# Mutating a minibinder against a surface-anchored protein

The target was a surface-anchored protein, possibly a single domain of it.

Target sequence: MTVSRRSLTVVGGLAAALSCASLATASAAAPTVLSTGHVDVVGVELTDGAFQIHVHDETSGVEYDPAEVVLAALPGSAYTVPGGGCHDFLGAPGDTVYRLPQTQNPELLWAGLSAHIDDGVLAGDAFTLSLESVTGPGDVSVYQDGLCAADARFFDSGDGIDGADVTELDAHSHVHANWAFTEPGSYTVSFTVSGTLADGSAVPAVTEDFTFSVAE

Starting binder sequence: MFKEYKEFMKKAKNDDEAQNEGAKFREDLPEYLYDNGFKDFKNLTKKEEEEIEKIFEKKFKKFIKEFKKKRQ

The predicted pose of the binder on its target:
């Protein structure tokens, strides 16, 4: 017994009105703003042969997808560029920039870089972090204090993003640096993680975007 | 120069308190040196480098003593 199905054609103006209303509601959830506390901006793990990148809020123990978070450099991050020639990558002595400090300040983010990858997984127990791009009103520098901070930069977009904006990090590490922004406003900072397994094969590179709100 | 400080910070890479205290130790050093006549850190004379080394060693010895006391 074969059953033949007839196509039912429904002509109605009601269907057009309903489809328009349903499309207007697709809005993203508001991002979580992190403005204080101990936060690993780039937190790197390796799971099933693939890099995973999260923003890790150490104060709450929460890991975020980078797209869910805005990292705020509050107005209290205002910082006067020192003299002596070792901070000239930030601006002229006496200029104001916005700096998340390497040292903990409870009124500001204490921003870090971390990785939690077991010994023997990556070649040399290390991986590469690269500054891929900066979109925003100014430049971004990530550096540690030393006798001359210009010699202790991890990243500096102000001299152009190139091979100097690449650093090697230990596969099991947790470090803090100064994060300085030359202008207030909204930034998108992109980092790429890359590396080699202990057997010599490459891990697929992963790039993530991080949103900063500076003195807004 | 600054070998002992670099070793301290290397050992501290998974130790938030040590990283924070070590960074505080170094945060004020450039301003102190600037205020005490070292105006051009990129073009230091050998004599200036030796003076800075002595200042650093003295300050670092004090820092280590206080840091160890804090952790007792």

All structures and outcomes described here were computed with a model, so they are plausible predictions that no measurement has confirmed.

## 1. E27→N + K39→L

E27, in the binder's second helix, formed a salt bridge with target R99 and a hydrogen bond with T103. Binder loop residue K39 grazed target G84. The mutant ranked about level with the starting design, which remained the running best.

N27 only brushed target T103 and D145, and L39 made no lasting contact. The salt bridge therefore seemed dispensable, although one mutation could have offset the other.

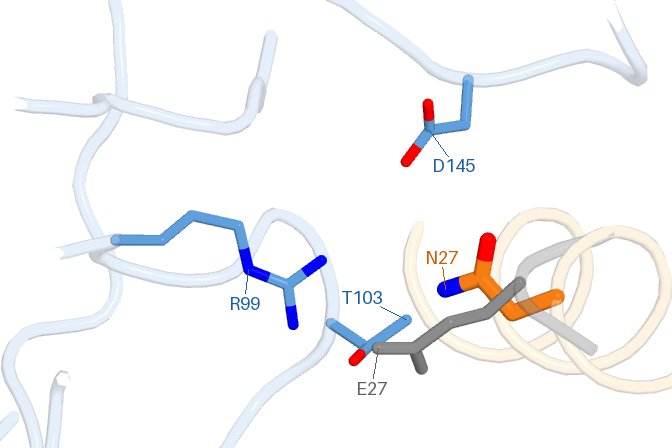
E27→N near target R99, T103 and D145, with the old side chain in gray, the new one in orange and target residues in blue. Each close-up shows one of several predicted models, with close polar atoms joined by dashes; the text follows the consensus of the predictions, so the two can differ.

## 2. N20→F

Binder N20, in helix 2, hydrogen-bonded to the backbone of target Q104 and rested against Q104 and W110. Phenylalanine here made a poorer predicted binder and was dropped.

The model could not place F20 reliably. Its ring cannot replace the amide's hydrogen bond and may have been too bulky for the site.

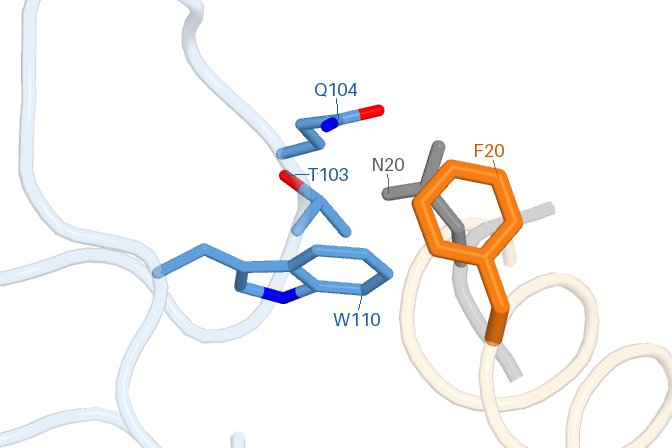
N20→F beside target T103, Q104 and W110.

## 3. A23→Q

The small side chain of binder A23, in helix 2, lay against target Q102. Glutamine was expected neither to help nor to hurt, and was not kept.

Q23 retained that contact and added a hydrogen bond to the backbone of target H176. Nearby interactions shifted: binder E27 gained a bond to target Q102 but lost its salt bridge, and binder R26 lost its bond to target G146. Gains and losses may have cancelled.

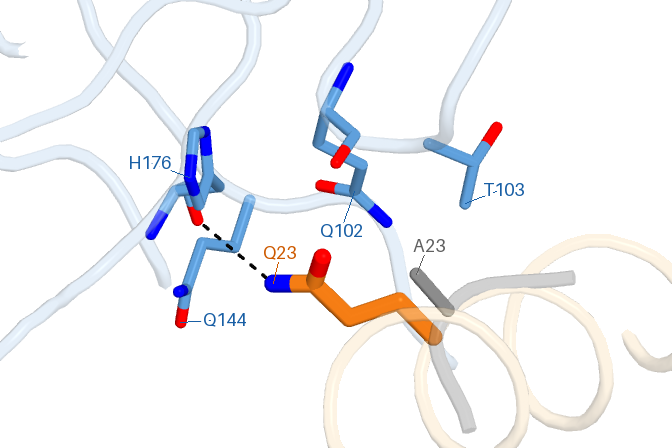
A23→Q among target Q102, T103, Q144 and H176.

## 4. R26→Y

Binder R26, in helix 2, leaned on target G146 and hydrogen-bonded to its backbone. The tyrosine mutant scored about the same as the running best, so arginine stayed.

Y26 covered target G146 and L147 and bonded to the L147 backbone, while binder E27 lost its salt bridge. Trading one large hydrogen-bonding side chain for another apparently offered this target loop no net advantage.

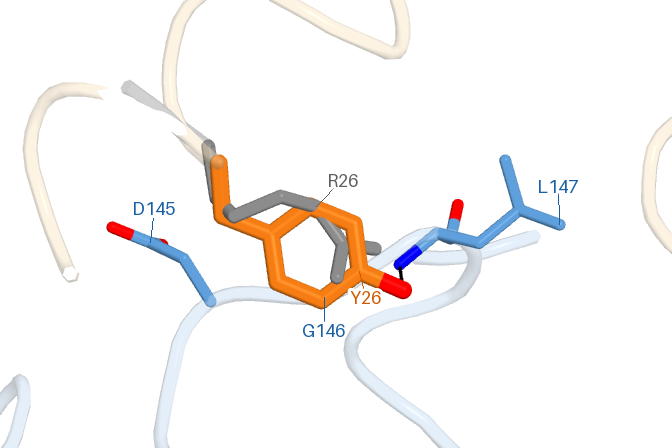
R26→Y next to target D145, G146 and L147.

## 5. K13→N + Q19→Y

In helix 1, binder K13 formed a salt bridge with target D170 and paired backbone to backbone with H174. In helix 2, binder Q19 hydrogen-bonded to the backbone of target H174 and H176. Together, the mutations were predicted to diminish binding, and both were discarded.

Neither new residue had a dependable modelled position. A glutamine amide can both donate and accept hydrogen bonds along a strand, which tyrosine probably could not reproduce, but losing the lysine may also have mattered.

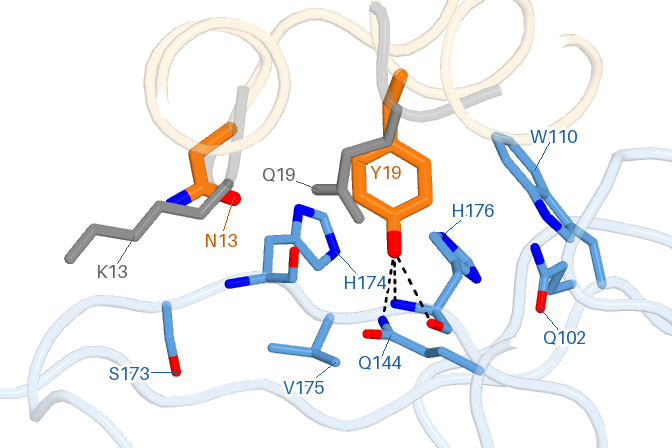
K13→N + Q19→Y with target residues including W110, H174 and H176.

## 6. D16→V

Binder D16, in helix 2, hydrogen-bonded to target H38 and sat against W110. Valine left the ranking essentially unchanged and was not adopted.

V16 nestled among the rings of target H38, W110, H174 and H176, while some contacts elsewhere shifted or disappeared. Nonpolar contact with these rings may have compensated for the missing hydrogen bond.

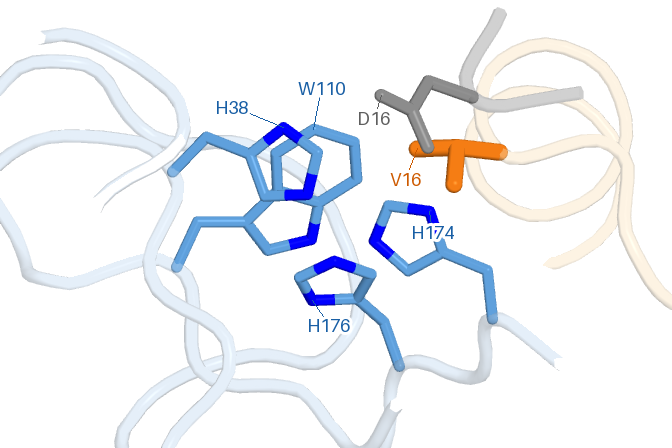
D16→V among target H38, W110, H174 and H176.

## 7. F2→M

F2, in the loop at the binder's N-terminus, lay against target L147. With methionine there, the design scored below the running best, and F2 was retained.

The placement of M2 was too uncertain to interpret. A flat, rigid ring may cover the target's leucine better than a flexible chain does.

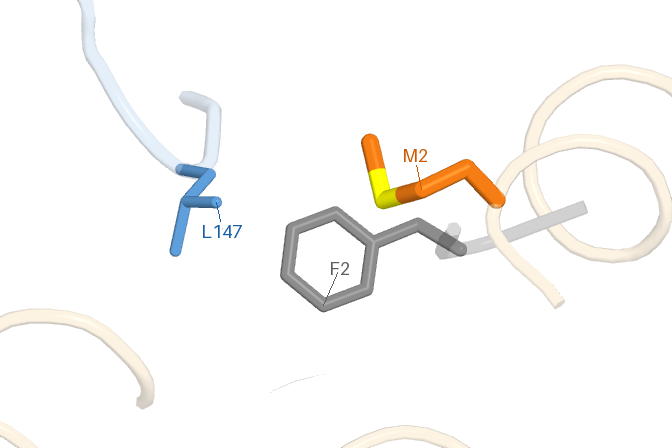
F2→M near target L147.

## 8. R26→M

Binder R26, which contacted target G146 and bonded to its backbone, was now changed to methionine. This mutant ranked far better and became the running best.

M26 lay along target D145 and G146 without a hydrogen bond. A slender, nonpolar side chain probably fitted this loop without the cost of partly burying a charge. Removing the charge was unlikely to be the whole explanation, because tyrosine had also done that without benefit.

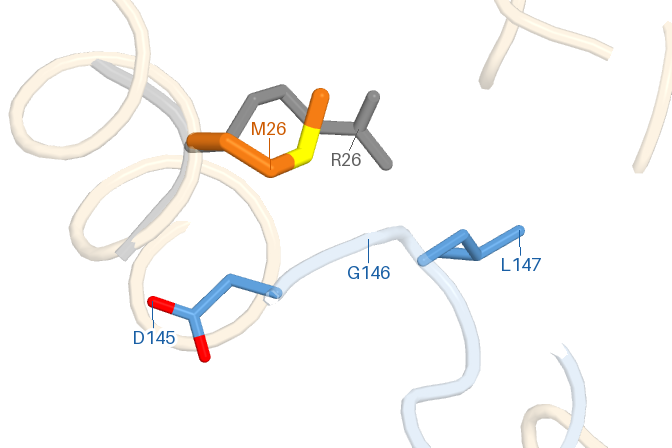
R26→M beside target D145, G146 and L147.

## 9. L44→I

Binder loop residue L44 made only glancing contact with target L147. Isoleucine gave a comparable predicted binder, and the running best stood.

I44 touched the same target residue just as lightly. Moving a branch point at the fringe of the interface evidently changed little.

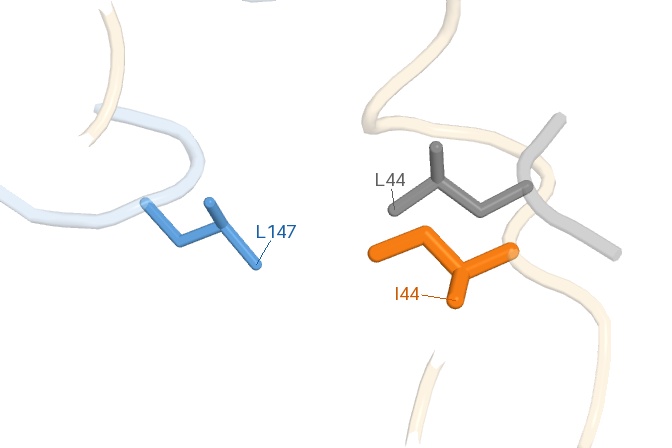
L44→I near target L147.

## 10. K39→R + F41→S

Both positions lay in a binder loop. K39 skimmed target G84, while F41 shared a backbone hydrogen bond with that glycine and pressed against target C86 and L147. The mutant scored far below the running best and was rejected.

R39 stayed as peripheral as the lysine had been. S41 lost the backbone bond and scarcely reached target C86 and L147. Removing the ring from this nonpolar patch was the likelier cause, although neither mutation was tested alone.

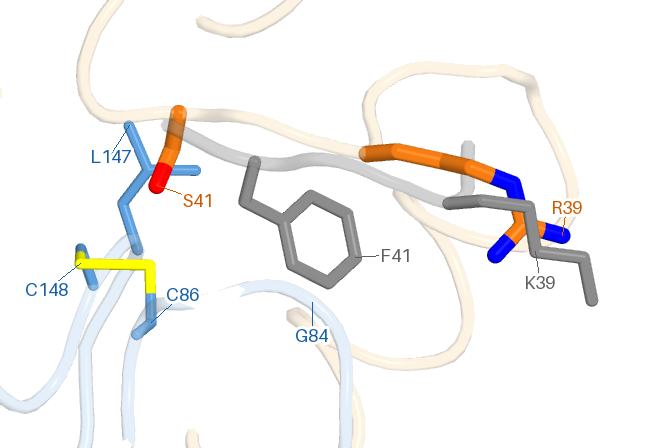
K39→R + F41→S with target G84, C86, L147 and C148.

## 11. K42→E

In the running best, binder loop residue K42 rested on target G85 and C148. Reversing its charge was expected to hurt binding, so lysine was kept.

E42 held on to target G85 but not C148. Farther away, binder N14 lost its contacts with target H172, S173 and H174. The lysine had no salt bridge to lose, so the cost may have come from reduced packing and a shift in how the binder sat.

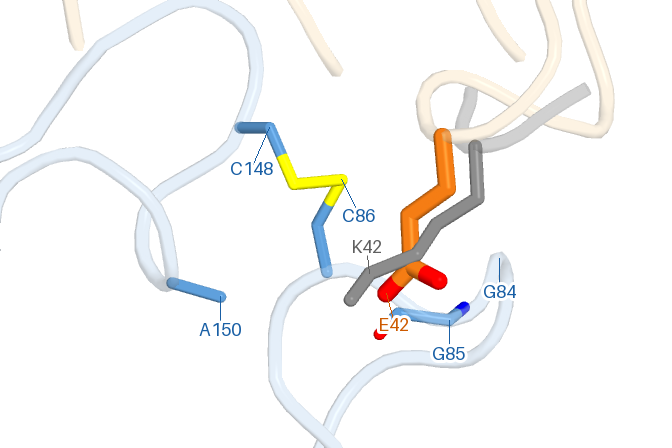
K42→E near target G84, G85, C86, C148 and A150.

## 12. Y34→A

Binder Y34, in helix 2, lay over target G83 and G84. The alanine mutant was a better predicted binder and became the running best, carrying R26→M with it.

A34 had no persistent contact with the target. Elsewhere, binder I52 reached target L147, and binder K13 exchanged its salt bridge with target D170 for new hydrogen bonds with H172 and H174. Binder N14 loosened its hold on that strand. Removing the large ring may have let the binder settle differently, so the benefit was probably indirect.

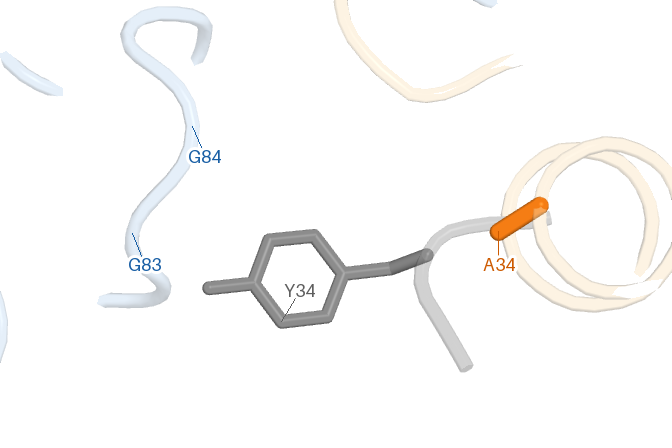
Y34→A beside target G83 and G84.

## 13. F41→E

Binder loop residue F41 now rested mainly on target L147. Glutamate in its place ranked worse and was not carried forward.

E41 only grazed target G84, C86 and L147, and binder I52 also lost contact with that leucine. A carboxylate is a poor partner for a hydrocarbon side chain, and this single mutation suggested that the position needed nonpolar surface.

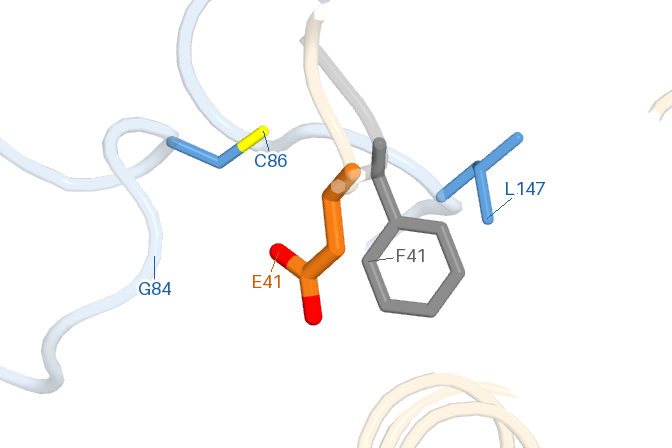
F41→E near target G84, C86 and L147.

## 14. N14→Y + P30→R

Binder loop residue N14 lightly touched target H172, and binder P30, in helix 2, sat against target L147. The pair scored below the running best and was set aside.

Y14 spread over target H172, S173 and H174 and bonded to the backbones of A115 and S173, but binder K13 lost hydrogen bonds to the strand. R30 made only faint contact with target H87, G146 and L147. Either displacing K13 or putting a charge beside the target's leucine could have outweighed the added contacts.

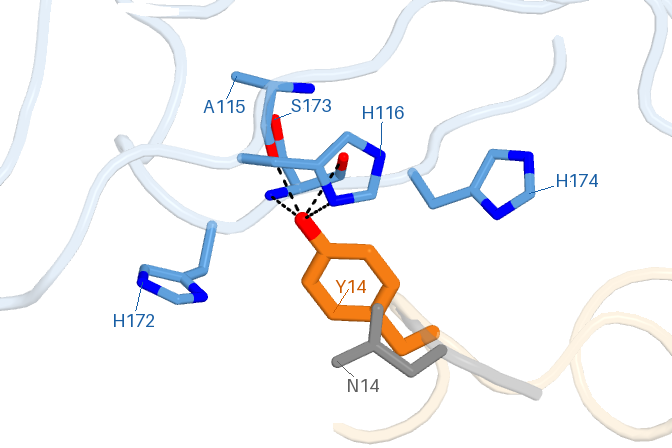
N14→Y among target A115, H116, H172, S173 and H174.

## 15. M1→S + F41→W

The binder's first residue, M1, brushed target L147, the same leucine that supported binder F41. The double mutant was a much poorer predicted binder, and neither mutation was kept.

S1 made no stable contact. W41 lay against target C86 and L147 and formed a backbone hydrogen bond with G84. However, binder K13 and N14 reverted toward their earlier contacts, and binder I52 left target L147. The larger ring may have undone the rearrangement that followed Y34→A, though losing the methionine could also have contributed.

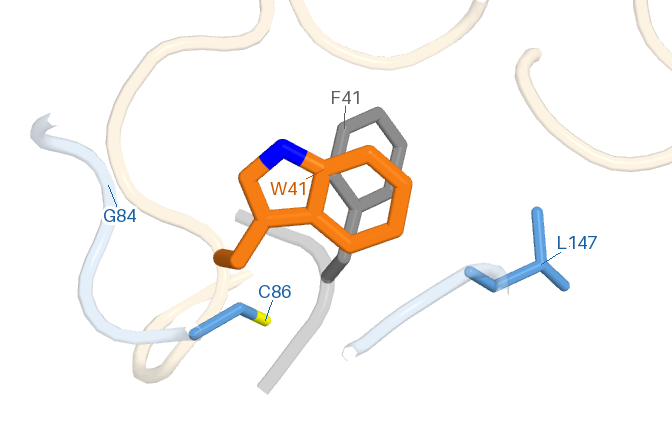
F41→W beside target G84, C86 and L147.

## 16. N20→D

Binder N20 still bonded to the backbone of target Q104 and contacted Q104 and W110. Aspartate scored on a par with the running best, so asparagine remained.

D20 preserved the modelled interactions with target Q104 but lost W110. Taken with the phenylalanine result, this suggested that small size and polarity mattered more here than charge.

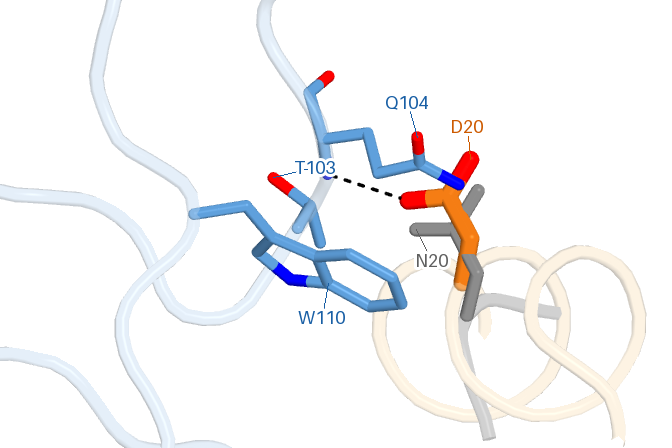
N20→D next to target T103, Q104 and W110.

## 17. K10→N + N14→D

Binder K10, in helix 1, was in marginal contact with target D170, as was binder N14 with target H172. These mutations were predicted to boost binding, and both entered the running best.

N10 remained at the edge of target D170, whereas D14 formed a hydrogen bond with target H172. Binder I52 lost its contact with target L147. A carboxylate is a good acceptor for histidine, making the new bond a plausible cause, but the effects of the two mutations were not separated.

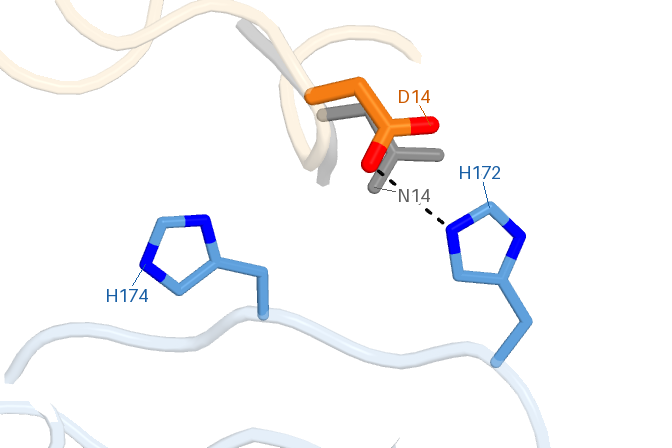
N14→D beside target H172 and H174.

## 18. A34→Y

Binder A34, which had no lasting target contact, was changed back to the original tyrosine. The reversion ranked worse than the running best, and alanine stayed.

Y34 did not recover its contacts with target G83 and G84, although binder K42 regained target C148. The contacts did not explain the outcome, but it agreed with the earlier preference for alanine.

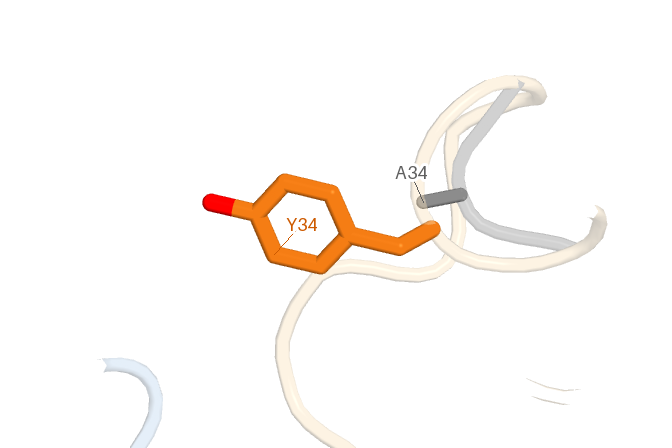
A34→Y, with no target residue close enough to be drawn.

## The final design

The best design overall carried K10→N + N14→D + R26→M + Y34→A. It was a far better predicted binder than the starting design, and its interface was modelled with confidence.

Final binder sequence: MFKEYKEFMNKAKDDDEAQNEGAKFMEDLPEYLADNGFKDFKNLTKKEEEEIEKIFEKKFKKFIKEFKKKRQ

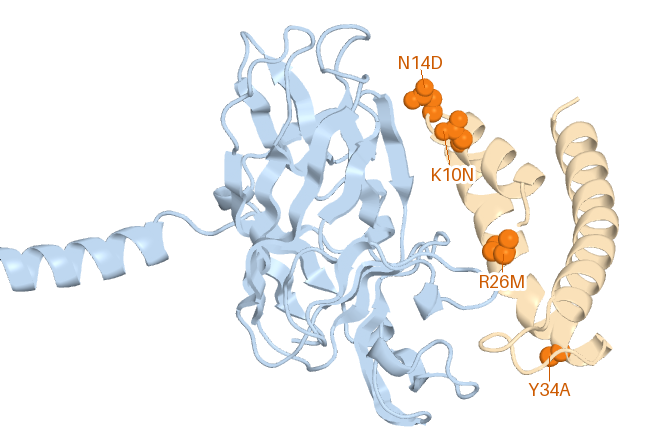
The whole final complex, with the target in pale blue, the binder in pale orange and the mutated side chains as orange spheres.

## What the predictions favored

Around the target's D145–L147 loop, the predictions favored nonpolar side chains of particular shapes: methionine at binder position 26 and phenylalanine at 2 and 41. Lysine was preferred to glutamate at binder position 42, next to target G85.

Along the target's H172–H176 strand, they favored hydrogen-bonding partners, supplied by binder K13, D14 and Q19, although these positions were only mutated in pairs. Binder position 20 suited a small polar residue facing target Q104. Binder positions 16, 23 and 27 tolerated the alternatives tried, and E27 ended up without its salt bridge, near the like charge of target D145.

The changes to avoid were phenylalanine at binder position 20, tyrosine at 34, methionine at 2 and a negative charge at 41 or 42. Serine or tryptophan at 41 was also suspect, though each came with a second mutation. Extra contacts alone did not ensure better predicted binding: the model favored well-fitted nonpolar cover on the target's loop together with polar pairing along its strand.